Redesigning a three-helix minibinder against protein disulfide-isomerase

The binder covers a patch of protein disulfide-isomerase with two characters. At its centre is a strand offering isoleucine side chains, a greasy surface that suits greasy partners. Around it lie arginines, lysines, an acidic loop and a tyrosine, which call for charge, hydrogen bonds or flat packing.

Target, protein disulfide-isomerase (possibly one domain of it): MRFLGILWSPEIIELTTQNFGTTIRSHRHLLVNFYSPKCKYCKQFEPEYEKVAYALRKREPPVPVAKINATVEGTIAAEQGIDRYPTVKLFKTTIAIRYDGPKDATHLLQWLEKRIPN
Starting binder, 70 residues: DREALIAFIQRELARSERRLNRMFAEAPGSYPYDEGDGNPRYYRIQNNPEIRRVYEAQQEFLDRLFDLLQ

Predicted complex (target, then binder):
């Protein structure tokens, strides 16, 4: 849909081994979705994650949202202990907090509201 | 000392995870696979009141530690 003006809610940063560390360190809060392109649950979660990204973009200050293909970025996936997809983590001052709730926008936003002040 | 607080929080996260994993291992029976979102941890926590209580207390404590880092 990039050609039709749904530019890639440009608020979802694609992370790789090359930019993972610098991106984590550059933001006080960073939400990250560890996904696999072949995973059925990841495909189901994608539109929910986009809703979350949209909501976080509207905060003051905006909260950056990212994703990483954990099947390609194996070093990062191993370091982060990723054993299933999707796995969502909030990085607060580089410290990873795994989201253990249902993979939908409503529950994830409620969980984030408690953990990102403002 | 900010780096010391960061290191402390990371250790407490690791301790919390180890405790929860021991409780999962000691719980009787198997828990159902996730309910269509690929998250069996959520359902294992919600379906065991003692695990849920420990999990919630851990989350509350960790939230307070992160507030100090703010």
């Amino acid at each position: 849909m990039r050609f039709l003006g749904i530019l890639w809610s440009p608020e979802i940063i694609e992370l790789t081994t090359q930019n993972f560390g610098t991106t984590i360190r550059s933001h006080r809060h960073l939400l990250v979705n560890f996904y696999s392109p072949k995973c059925k649950y990841c495909k189901q979660f994608e539109p929910e994650y986009e809703k979350v990204a949209y909501a976080l973009r509207k905060r003051e200050p905006p909260v950056p949202v990212a994703k990483i293909n954990a099947t390609v970025e194996g070093t990062i996936a191993a370091e982060q202990g990723i054993d299933r997809y999707p796995t969502v983590k909030l990085f607060k001052t580089t410290i990873a907090i795994r989201y253990d709730g249902p993979k939908d926008a409503t529950h994830l936003l409620q969980w984030l509201e408690k953990r990102i002040p403002n | 000392d900010r780096e010391a607080l960061i290191a402390f929080i990371q250790r407490e996260l690791a301790r919390s995870e180890r405790r929860l994993n021991r409780m999962f291992a000691e719980a009787p029976g198997s828990y159902p696979y996730d309910e269509g979102d690929g998250n069996p941890r959520y359902y294992r926590i919600q379906n065991n009141p003692e695990i849920r209580r420990v999990y919630e207390a851990q989350q509350e404590f960790l939230d307070r530690l992160f507030d100090l880092l703010q």

In the starting model, helix 1 of the binder set I6, I9 and Q10 against the target's I95, and E17 formed a salt bridge with the target's R98. Helix 2 met the target's loop at D100, G101 and P102: N39 hydrogen-bonded to the backbone there, R41 paired with D100, and Y42 packed alongside. On helix 3, Y55 reached D100, D63 paired with R115, and F66 lay over K92, I95 and I97. All structures and outcomes here were computed from predicted interfaces; none has been measured. Each candidate was compared with the running best, which at first was the starting design.

The first candidate carried E35P + N48D, in the loop before helix 2 and in helix 2. It ranked lower, so the start remained the running best. Neither original residue had a lasting target contact, and P35 only grazed the target's Y41. Elsewhere, R41 and Y55 lost their bonds to D100, and D63 lost its salt bridge with R115. Those lost polar contacts probably account for the drop, though the pair cannot be separated.

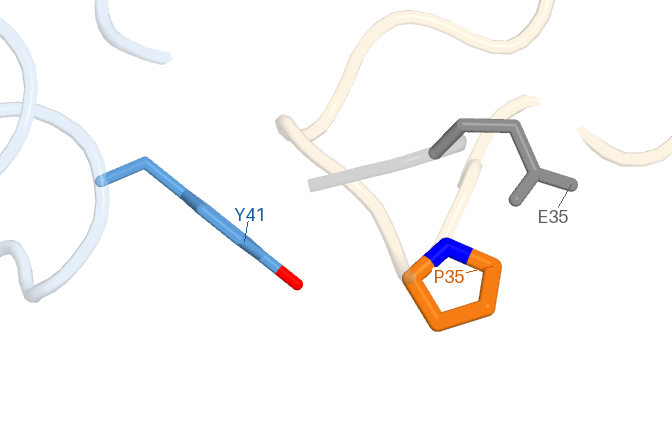
Close-up of E35P, with the old side chain gray, the new one orange and the target's Y41 blue. The close-ups each come from a single predicted structure, whose polar contacts are dashed; the description keeps to bonds found in a majority of the models.

Next came R41W + Y55H, on helices 2 and 3. Predicted binding was much weaker, and the start was kept. R41 had paired with the target's D100; W41 packed on R84 instead. H55 kept the hydrogen bond to D100 that Y55 had made. Tryptophan carries no charge to offer D100, a likely part of the loss.

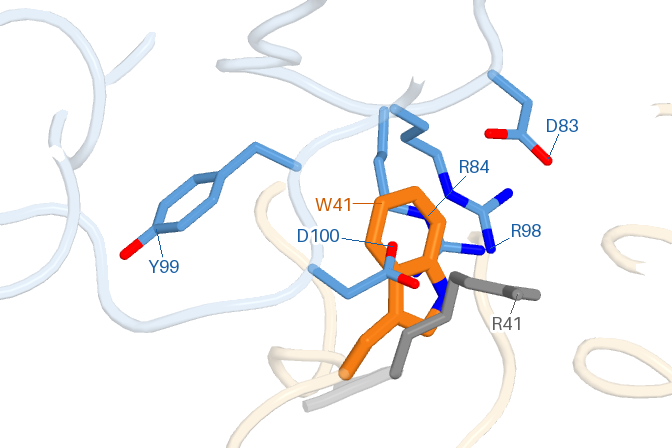
Close-up of R41W near the target's D83, R84, R98, Y99 and D100.

E17D + Y33F changed helix 1 and the loop after it. This candidate was inferior by the score, leaving the start in place. D17 still formed the salt bridge with the target's R98, and residue 33 had no steady contact before or after. The visible damage lay elsewhere, where R41 and Y55 both lost their bonds to D100, which may be why the pair fell short.

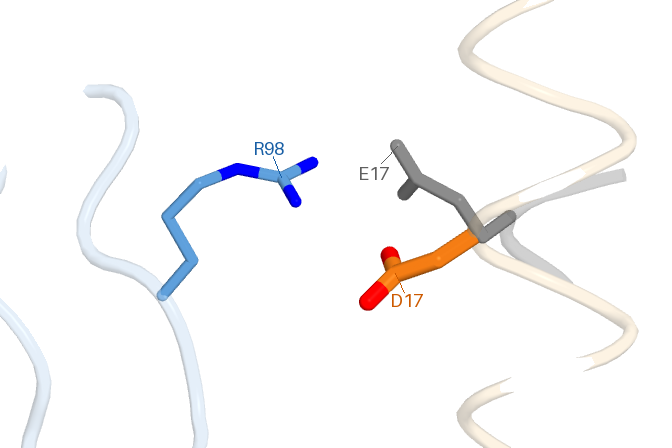
Close-up of E17D beside the target's R98.

I6D + R41D put acids on helices 1 and 2. The result was a predicted loss, and the start stood. The whole pose shifted. D6 still lay against the target's I95, while D41 gave up D100 and paired with R84. An acid cannot form a salt bridge with acidic D100, and a charge suits I95 poorly; either could have contributed.

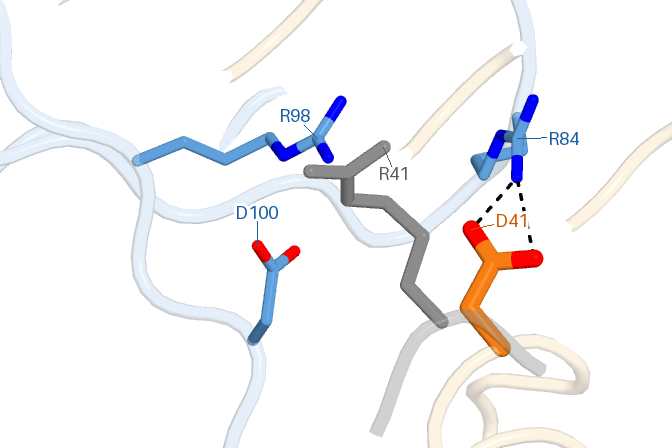
Close-up of R41D among the target's R84, R98 and D100.

D37Y + G38R altered the loop leading into helix 2. This was a far poorer predicted binder, so the start carried on. The original residues had lightly touched the target around Y41, R84, Y85, P86, P102 and K103. With the substitutions, the model gave no placement reliable enough to compare contacts. Two much larger side chains may simply not have fitted there.

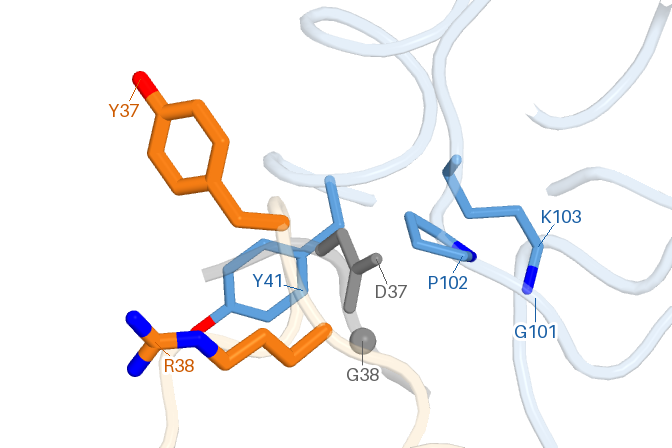
Close-up of D37Y and G38R near the target's Y41, G101, P102 and K103.

Y42F + F66R touched helices 2 and 3. The candidate ranked far lower, and the start was retained. F42 kept G101 and P102 but lost its packing on the target's D100. R66 held on to I97 alone, where F66 had also covered K92 and I95. A positive charge is a poor match for isoleucines and a lysine, a plausible reason, although Y42F was not tested alone.

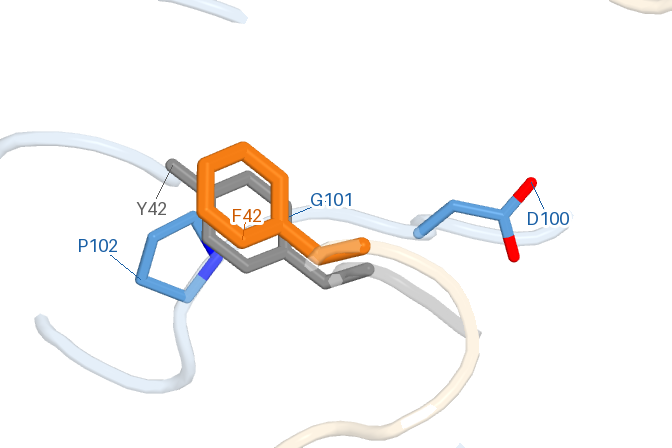
Close-up of Y42F at the target's D100, G101 and P102.

G36W + N39T changed the loop and the start of helix 2. Predicted binding was weaker, so nothing was carried forward. W36 gained packing on the target's Y41 and K103, but T39 lost the hydrogen bonds N39 had made to the backbone of D100 and G101, and Y55 lost D100 as well. The added aromatic surface apparently did not repay those polar losses.

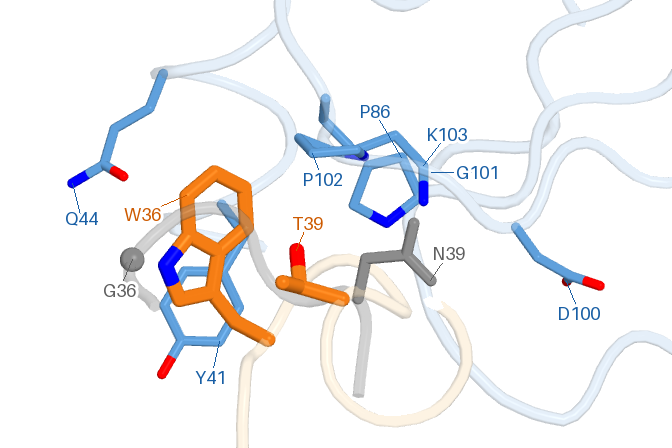
Close-up of G36W and N39T with the target's Y41, Q44, P86, D100, G101, P102 and K103.

L13M + E17M placed two methionines on helix 1. By the score it was greatly inferior, and the start held. L13 had lightly touched the target's I95 and A96, and E17 had paired with R98. The new model was too uncertain to show what replaced those contacts. Methionine has no charge for R98, which may have mattered, but the pair was tested only together.

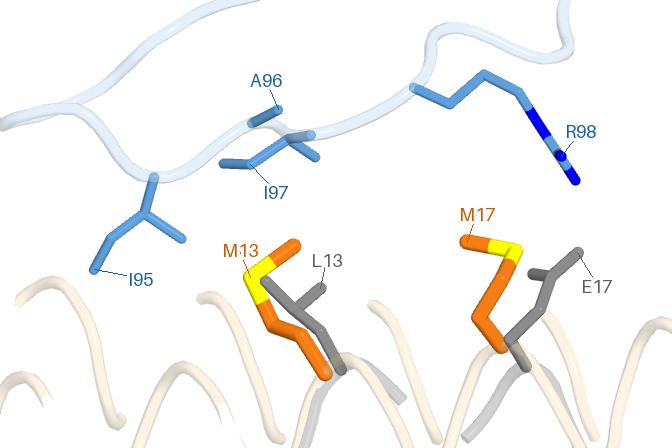
Close-up of L13M and E17M near the target's I95, A96, I97 and R98.

I6V + D34V trimmed helix 1 and altered the loop. This candidate, too, was a poorer predicted binder, and the start remained. V6 still packed on the target's I95, V34 lost a faint touch on Y41, and Q70 gained P117. Valine is smaller than isoleucine and may fill the space less well, but the contacts explain little of the result.

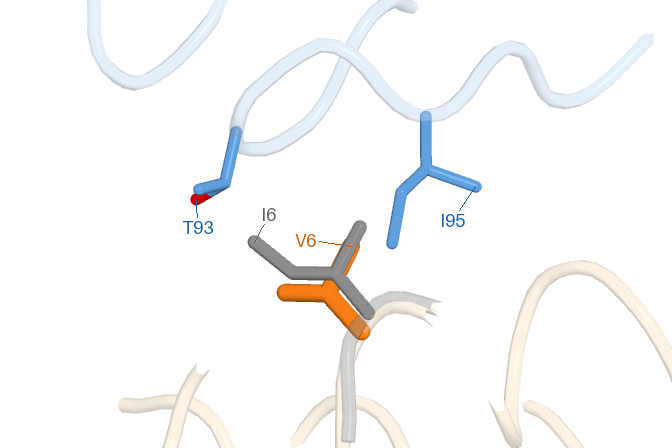
Close-up of I6V against the target's T93 and I95.

Y55G + F66Y changed two helix 3 positions. The predicted loss was large, and the start was kept. Y55 had held the target's D100, and F66 had covered K92, I95 and I97. No trustworthy pose emerged for comparison. Glycine has no side chain with which to reach D100, one possible cause; the share due to F66Y is unknown.

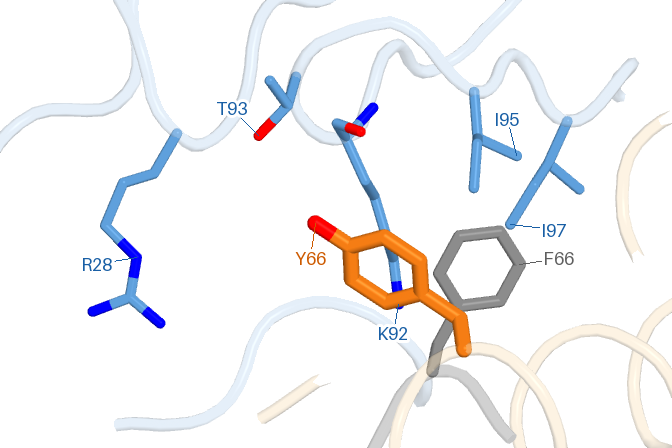
Close-up of F66Y with the target's R28, K92, T93, I95 and I97.

D34I + Y42H paired a loop change with one in helix 2. It ranked below the start, which stayed in place. H42 kept G101 and P102, and its backbone bonded to that of the target's D100. Against this, I34 lost the light touch on Y41, N39 lost its bond to the backbone of G101, and Y55 lost D100. The lost polar contacts may have outweighed the gain.

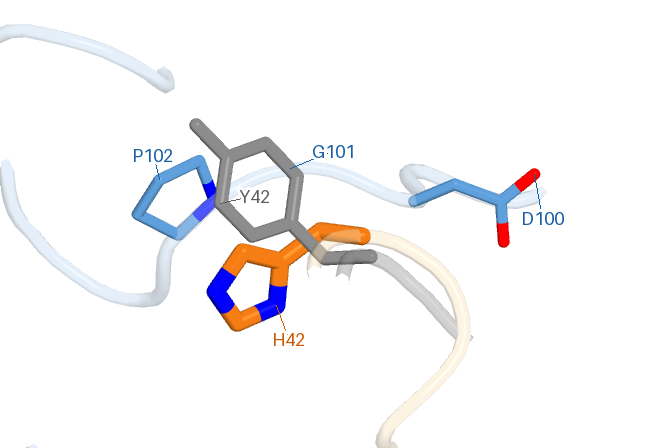
Close-up of Y42H at the target's D100, G101 and P102.

E17D + L69K changed helices 1 and 3. Predicted binding was far weaker, so the start was still the running best. L69 had lightly touched the target's T93 and I95; with lysine there, the model settled on no dependable pose. A charged side chain beside I95 is a reasonable suspect, but E17D was present too.

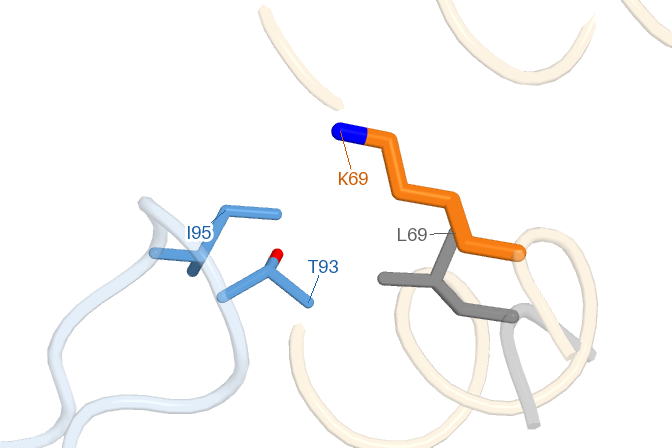
Close-up of L69K near the target's T93 and I95.

L13V + G36D changed helix 1 and the loop. This pair was superior by the score and became the running best. V13 kept the light contact with the target's I95 and A96, and D36 lightly touched C39, Y41 and Y85. I6 now also packed on T93, and N39 bonded to K103, while Y55 lost its bond to D100. The extra contacts around I6 and N39 may explain the gain, which belongs to the pair.

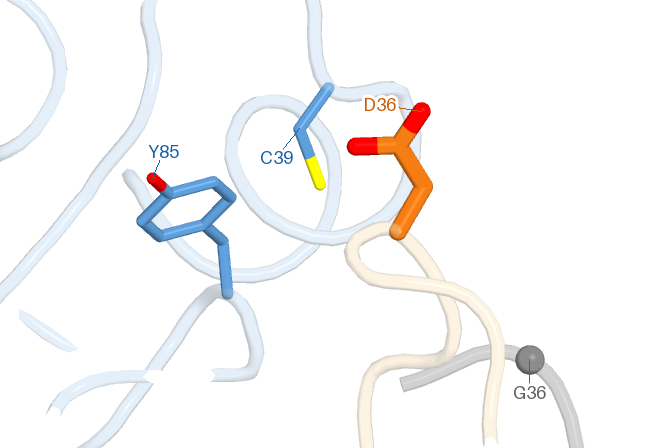
Close-up of G36D near the target's C39 and Y85.

I6M + Q70L, built on that design, changed helix 1 and the binder's tail. It scored about level, and the running best was not replaced. M6 kept the target's T93 but lost I95, as did Q10; L70 lightly touched R28 and P117, just as Q70 had. Methionine is still greasy, which may have limited the harm, but the contacts do not show why the losses cost so little.

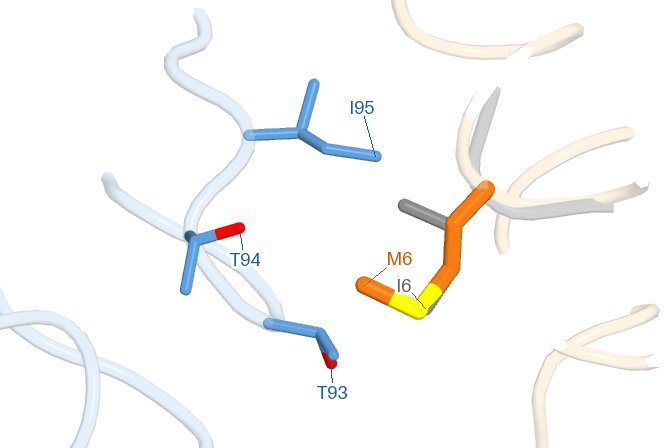
Close-up of I6M against the target's T93, T94 and I95.

D34W + I45H altered the loop and helix 2. The outcome was again essentially unchanged, and the running best stayed. W34 found no steady partner, and H45 lost I45's packing on the target's D100. The pose moved: E17 and N21 gained hydrogen bonds to R98, while I6 lost T93 and N39 lost K103. These gains and losses may have roughly cancelled.

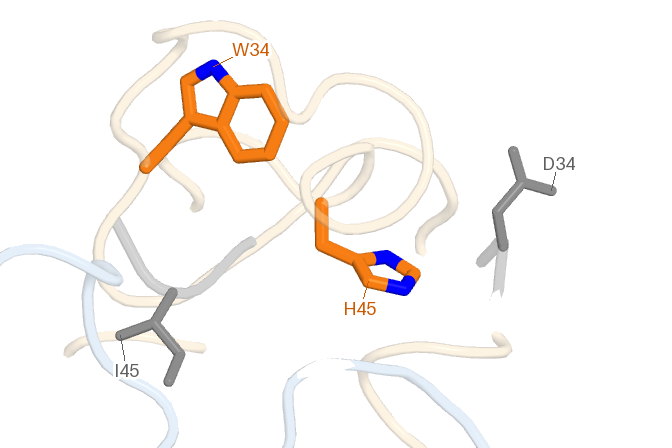
Close-up of I45H and D34W, with no target residue close enough to be drawn.

Q10R + Y55H changed helices 1 and 3. Here the score showed a predicted gain, and the pair was carried forward. R10 kept its packing on the target's I95 and added a hydrogen bond to T94. H55 exchanged Y55's packing on D100 for a hydrogen bond, and V13 settled more firmly on I95. The added polar contacts may have helped, but the two substitutions were not separated.

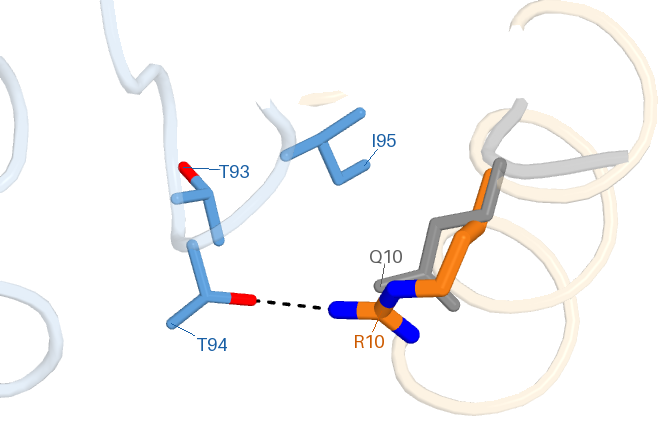
Close-up of Q10R with the target's T93, T94 and I95.

P40A + Y42A shortened two neighbouring side chains on helix 2. The candidate ranked higher and became the running best. A40 only brushed the target's R84, where P40 had packed. A42 kept G101 and P102, and its backbone bonded to that of D100. E17 packed on R98, N21 bonded to R98, and D37 packed on Y41, although N39 lost its bonds to K103's side chain and G101's backbone. The smaller side chains may have allowed a closer fit.

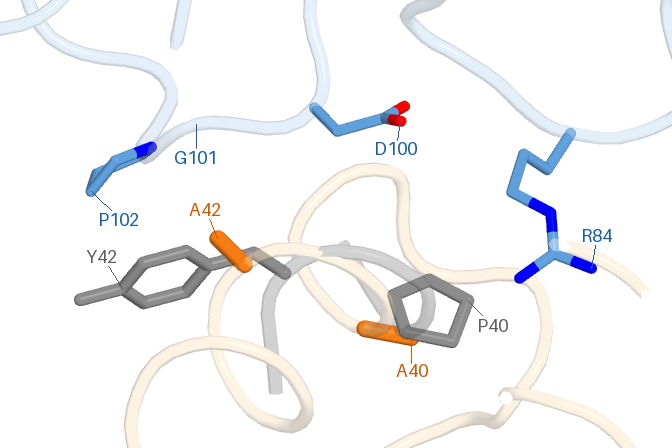
Close-up of Y42A and P40A near the target's R84, D100, G101 and P102.

The overall best was therefore the start with Q10R, L13V, G36D, P40A, Y42A and Y55H, and it was predicted to bind far more strongly than the start. Its sequence is: DREALIAFIRREVARSERRLNRMFAEAPGSYPYDEDDGNARAYRIQNNPEIRRVHEAQQEFLDRLFDLLQ

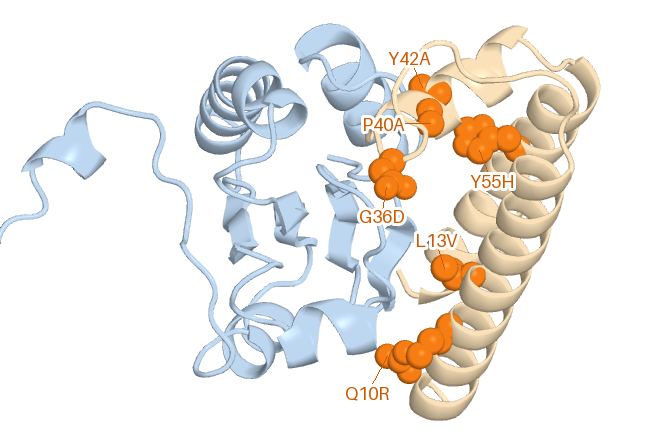
The whole final complex, target pale blue and binder pale orange, with the side chains that differ from the start as orange spheres.

In this model I6, I9, V13, F66 and L69 gathered around the target's T93, I95 and I97, while R41 paired with D83 and D100, and D63 with R115.

What the predictions favor is a greasy core with a polar rim. Facing I95, positions 6, 13, 66 and 69 appear to want greasy side chains: every pair that put a charge at 6, 66 or 69 lost. Size also seems to matter, since valine was part of a gain at 13 but of a loss at 6. F66 is best left alone, as the pair with tyrosine also failed. At 10, arginine can serve both I95 and T94.

Around the rim, the predictions favor glutamate at 17, facing R98; pairs with aspartate or methionine there lost. They favor arginine at 41, near D100, over tryptophan or aspartate, and asparagine at 39 over threonine. At 42, small alanine did well beside G101 and P102, whereas pairs with phenylalanine or histidine did not. Position 55 is less clear: histidine appeared in both a losing and a winning pair, and glycine only in a losing one. In the loop, bulk at 36, 37 and 38 is best avoided, while aspartate at 36 was part of a gain. Because every substitution was tested in a pair, these remain leanings, not rules.